# Side-chain changes in a minibinder for C-lysozyme inhibitor

The target is C-lysozyme inhibitor: MKGKVIIAAMAFVSFSALADEGQSLSDFASAKSTSKSYSQLISKNKLPAWVKSGGTSTPSTEVTVAGKKYIALSGCKPHSCPEQNIAVLYSPDSGDIHGVFSDFNAEKNRETLTWLNLDPIDSDAIKNALFNRLYGN

The starting binder is: SNLTLAEREALVRIAKKDFRRKMKAAGGDAAETARLRRELVFQVLDIYISDKGPDQLTIEFEGN

All structures here are predicted, and each outcome comes from comparing computed interfaces, not from measurement.

## The binder's second helix and its strand

The first variant carries F42R, in the binder's second helix, and is strongly favored by the calculation. With phenylalanine here, the binder has no reliable placement on the target. Arginine lies against the target's F131 and hydrogen-bonds to N128 and N132 beside it. Its long stem and polar tip appear to suit this mix of aromatic and amide groups. The variant becomes the incumbent, the design on which further changes are made.

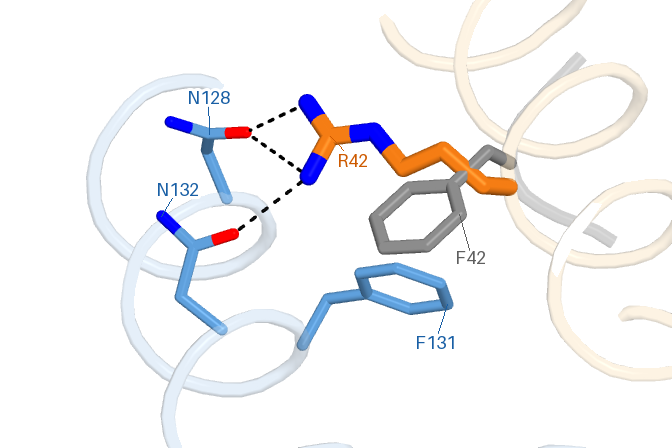
F42R, with the old side chain in gray, the new one in orange, and target residues N128, F131 and N132 in blue. Throughout, dashed lines are the polar contacts of just the one model drawn; the text follows the consensus of the predictions, so the two can differ.

E60L, in the binder's strand, leaves the calculation essentially indifferent. Glutamate forms a salt bridge with the target's R110, whereas leucine only rests against it. Nonpolar contact with the arginine's stem may make up for the lost charge pair. The incumbent keeps E60.

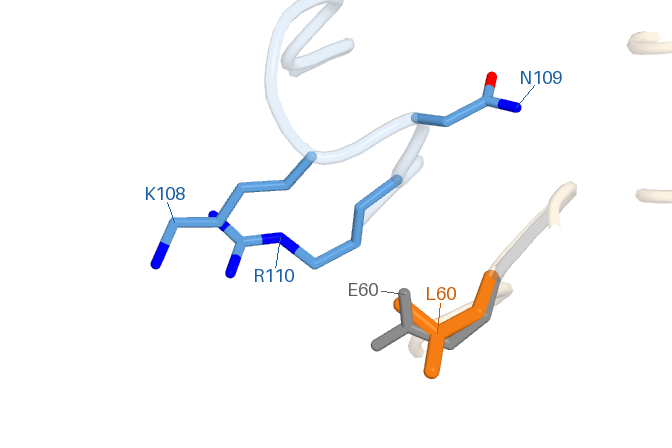
E60L beside target residues K108, N109 and R110.

Pairing R42N in the helix with L57Y in the strand is strongly disfavored. In the incumbent, R42 bonds to the target's N128 and N132, while L57 meets the target's L113 through packing and a backbone hydrogen bond. The variant cannot be placed with confidence. Asparagine may be too short or tyrosine too bulky, but their effects cannot be separated.

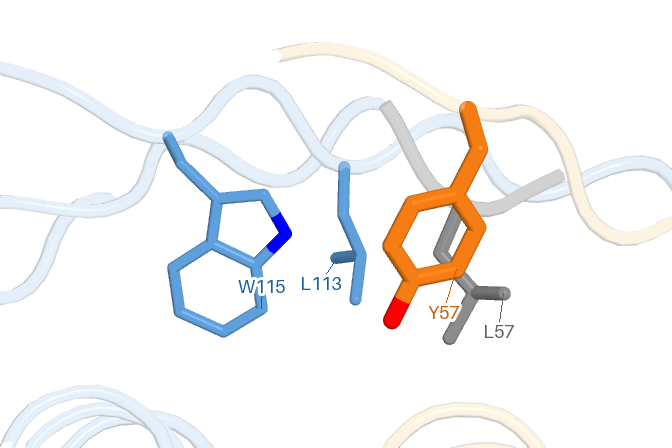
L57Y with target residues L113 and W115.

The calculation disfavors R37M with L45I, both in the second helix. Methionine preserves the contact with the target's F104, and isoleucine still meets the target's W115 and F131 while adding L113. Elsewhere, the binder's L57 stops packing against L113, and its T58 gains a hydrogen bond to the target's T112. The packing between helix and strand may have shifted unhelpfully, though neither change can be blamed alone.

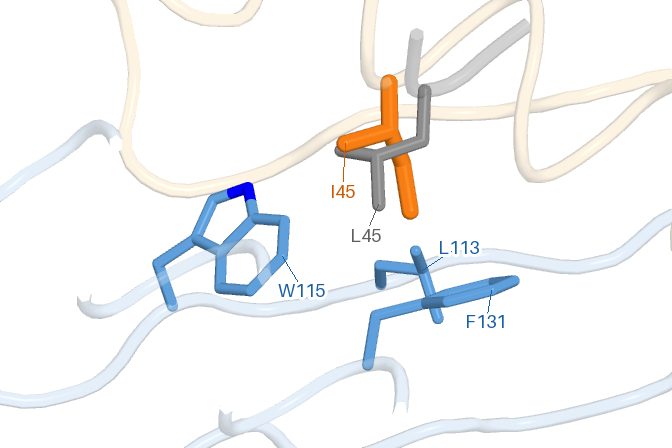
L45I among target residues L113, W115 and F131.

## The strand pairing and the adjoining loop

F61D, in the loop after the binder's strand, is heavily disfavored by the calculation. Phenylalanine nestles among the target's F104, N109, R110 and E111, and its backbone bonds to that of N109. With aspartate, no dependable binding arrangement emerges. A small, charged group probably cannot replace the ring's broad contact with an aromatic neighbor and the stems of polar side chains.

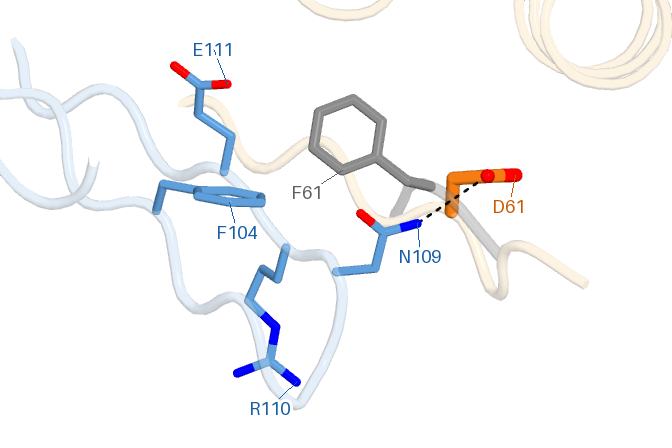
F61D with target residues F104, N109, R110 and E111.

A variant combining the strand changes I59P and E60M is also strongly disfavored. The incumbent's I59 pairs with the backbone of the target's E111, and its E60 pairs by charge with the target's R110. The variant's position on the target is uncertain. Proline is the likelier cause, since it lacks the amide hydrogen used in strand pairing and position 60 has already tolerated leucine, but this pair does not isolate it.

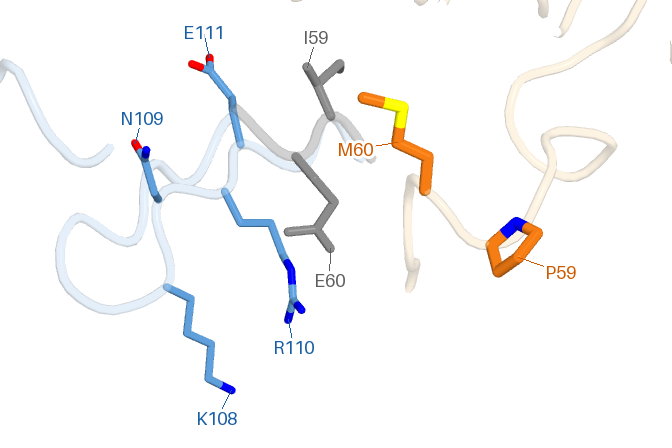
I59P and E60M, laid onto the incumbent's pose, near target residues K108, N109, R110 and E111.

On its own, I59D is sharply disfavored. Aspartate could in principle keep the backbone bond to the target's E111, yet the prediction no longer settles on a complex. That bond alone therefore does not explain the result. Aspartate's poor fit to strand geometry, or its charge at a formerly nonpolar position, may unsettle the pairing.

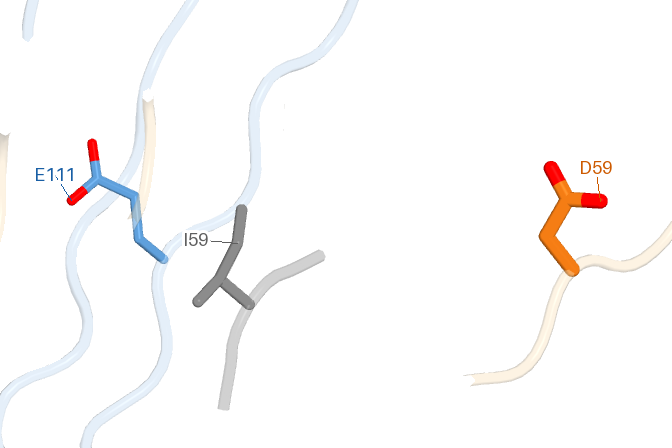
I59D, superimposed on the incumbent's pose, opposite target residue E111.

## From the helix through the loops and strand

The calculation disfavors I49Q, in the second helix. Isoleucine lies against the target's D124 and K127. Glutamine keeps the first contact, loses the second and hydrogen-bonds to the target's N128, while the binder's T58 gains a bond to the target's T112. The new bonds apparently do not repay the loss of nonpolar packing against the lysine. The incumbent still carries only F42R.

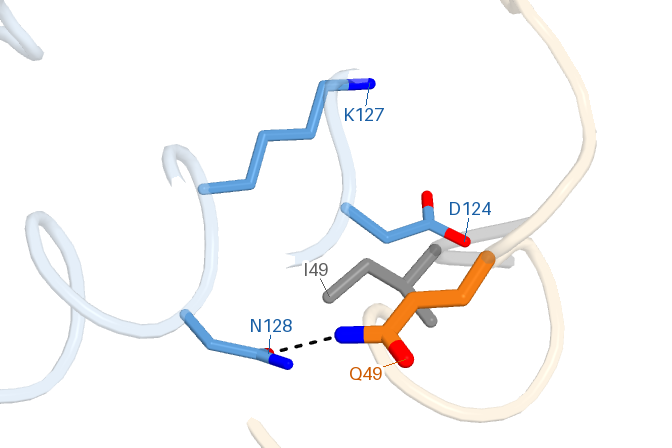
I49Q with target residues D124, K127 and N128.

Two loop changes, K52P and E62N, are together favored by the calculation. Position 52 only grazes the target's P120, whether as lysine or proline. Asparagine at 62 retains glutamate's contact with the target's N109 and adds a hydrogen bond to it. That bond may help, and proline may stiffen its loop, but the credit belongs to the pair. Both enter the incumbent.

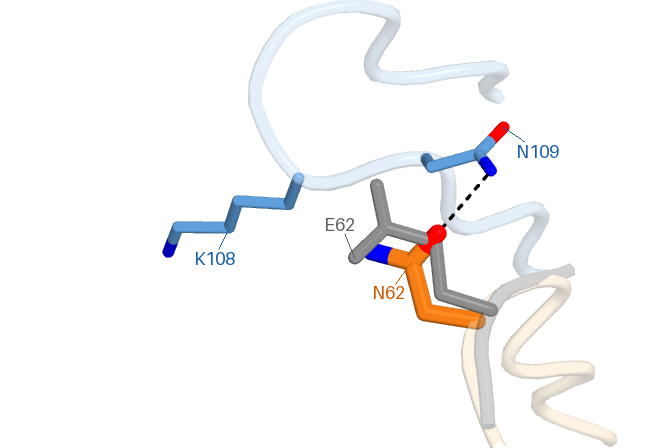
E62N next to target residues K108 and N109.

In the strand, T58I with I59V is favored, and both are carried forward. Position 58 still leans on the target's R110, and position 59 still pairs with the backbone of the target's E111, so the contacts offer no clear explanation. Both new residues are beta-branched and suit a strand, and isoleucine may cover the arginine's stem better than threonine does.

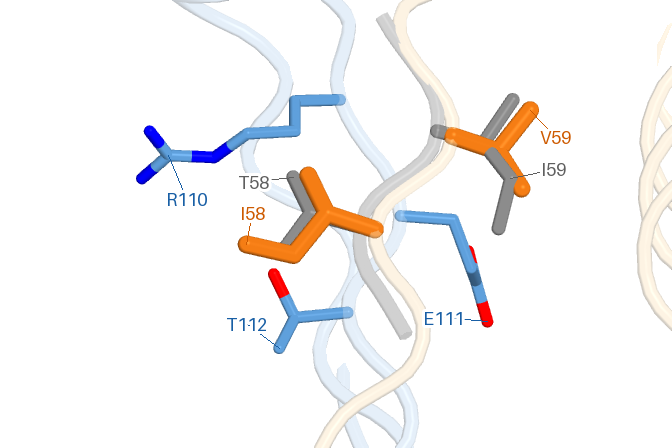
T58I and I59V alongside target residues R110, E111 and T112.

## The surfaces around the target's F131 and F104

R42V is strongly disfavored by the calculation. Valine still touches the target's F131 but cannot make arginine's hydrogen bonds to N128 and N132. The binder's V41 also loses contact with the target's L113, while its I49 gains contact with N128. Nonpolar contact alone seems insufficient at position 42, in keeping with the poor showing of phenylalanine.

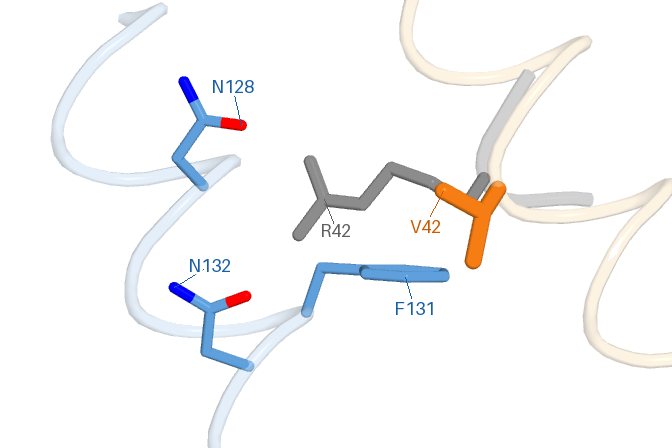
R42V facing target residues N128, F131 and N132.

Combining I49V in the helix with F61Y in the loop produces a heavily disfavored variant. The shorter valine keeps the target's D124 but no longer reaches K127. Tyrosine retains most of phenylalanine's contacts and hydrogen-bonds to the target's E111, but gives up R110. Both changes look conservative, yet each removes a packing contact, and either could account for the decline.

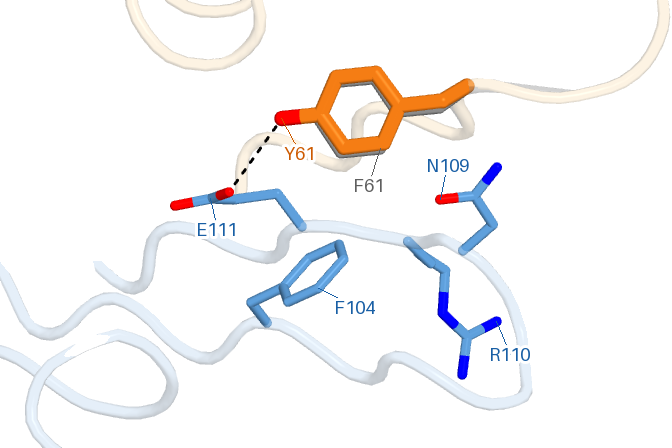
F61Y among target residues F104, N109, R110 and E111.

The calculation disfavors R42E, though less severely than R42V. Glutamate stays against the target's F131 and loses the bonds to N128 and N132. Since reversing the charge costs less than introducing valine, positive charge is unlikely to be the whole requirement. A long side chain with a polar end may partly suit the site even without those bonds. R42 stays.

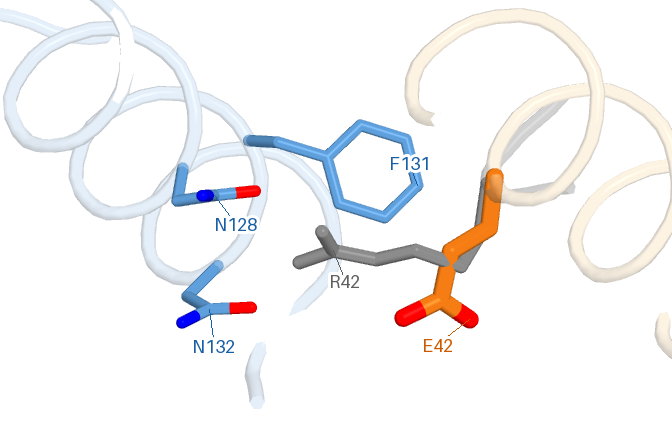
R42E with target residues N128, F131 and N132.

V41D in the helix with V59S in the strand is strongly disfavored. The incumbent's V41 sits against the target's E111, L113 and F131, and its V59 bonds to the backbone of E111. The variant has no trustworthy placement. Burying aspartate beside leucine and phenylalanine is probably costly, and serine may support the strand less well than valine; their shares are unknown.

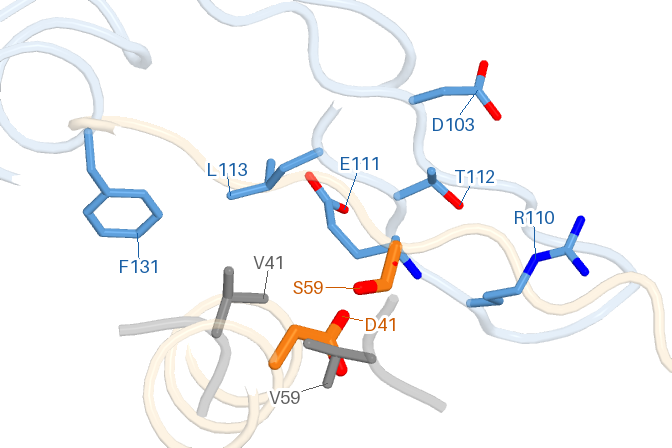
V41D and V59S, laid onto the incumbent's pose, with target residues including E111, L113 and F131.

## The edges near the target's W115 and P82

The loop change D55E is neither favored nor disfavored to any clear degree. Both residues bond through their backbone to that of the target's W115, which plausibly makes the length of the acidic side chain unimportant. The incumbent retains D55.

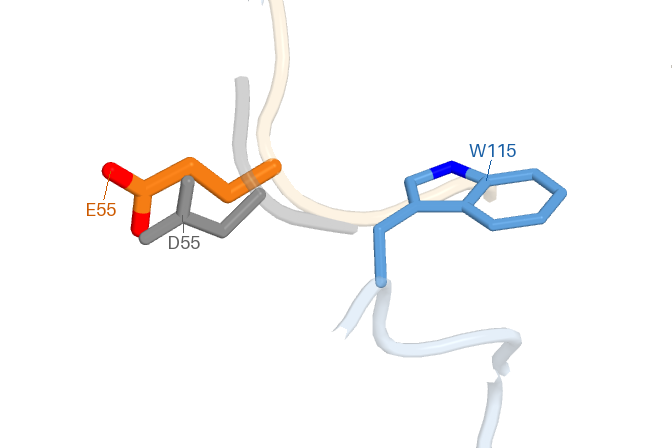
D55E beside target residue W115.

A34I, in the second helix, is favored by the calculation and joins the incumbent. Alanine makes no consistent contact with the target, whereas isoleucine reaches P82 in a target loop. Farther along the helix, the binder's I49 gains contact with the target's N128. The larger nonpolar side chain probably helps by extending the interface onto the proline ring.

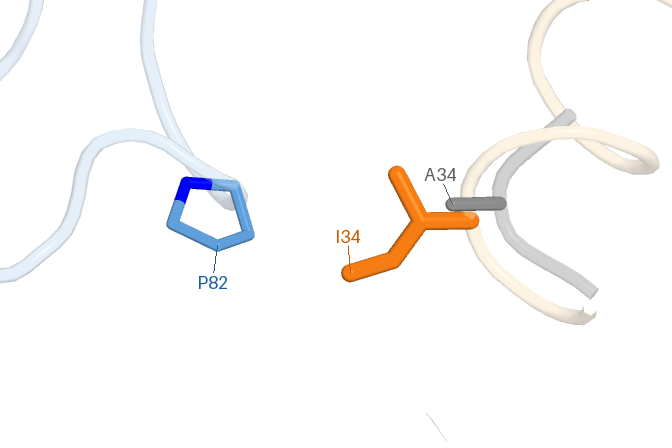
A34I with target residue P82.

## The interface as a whole

The best design of the series carries A34I, F42R, K52P, T58I, I59V and E62N. It is strongly favored over the start, and its interface is predicted with confidence.

Its sequence is: SNLTLAEREALVRIAKKDFRRKMKAAGGDAAETIRLRRELVRQVLDIYISDPGPDQLIVEFNGN

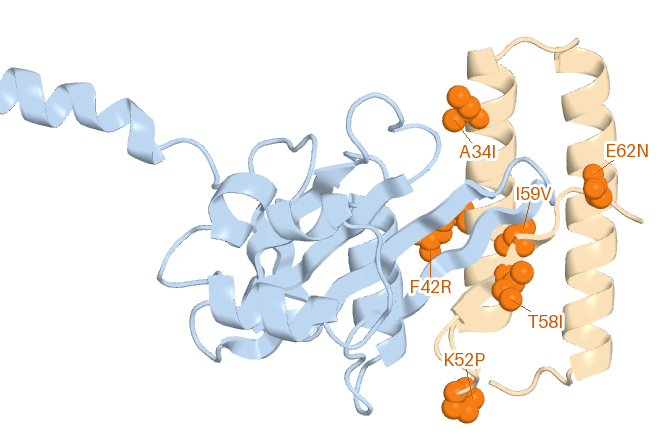
The final complex, with the target in pale blue, the binder in pale orange, and side chains that differ from the start as orange spheres.

Against this target, the predictions favor a helix laid across the target's F131 and a strand paired with the backbone of its E111 and L113. On the binder's helix, they prefer arginine at 42, which combines contact with F131 and hydrogen bonds to the target's N128 and N132. Nonpolar side chains line up on either side: I34 against the target's P82, V41 against its L113 and F131, L45 against its W115 and F131, and I49 against its D124 and K127.

Along the binder's strand, the favored design keeps leucine at 57 and has nonpolar, beta-branched residues at 58 and 59. Phenylalanine follows at 61, against the target's F104 and N109 to E111. The binder's N62 and P52 are supported only as a pair, as are I58 and V59. There is some freedom at 55, which accepts glutamate, and at 60, which accepts leucine.

The predictions argue against aspartate at binder positions 59 and 61, glutamine at 49, and phenylalanine, valine or glutamate at 42. Proline at 59 and aspartate at 41 are also suspect, although each appears only with another change. Variants that gain a hydrogen bond while giving up existing packing are disfavored here, so new polar contacts are best added with that packing intact.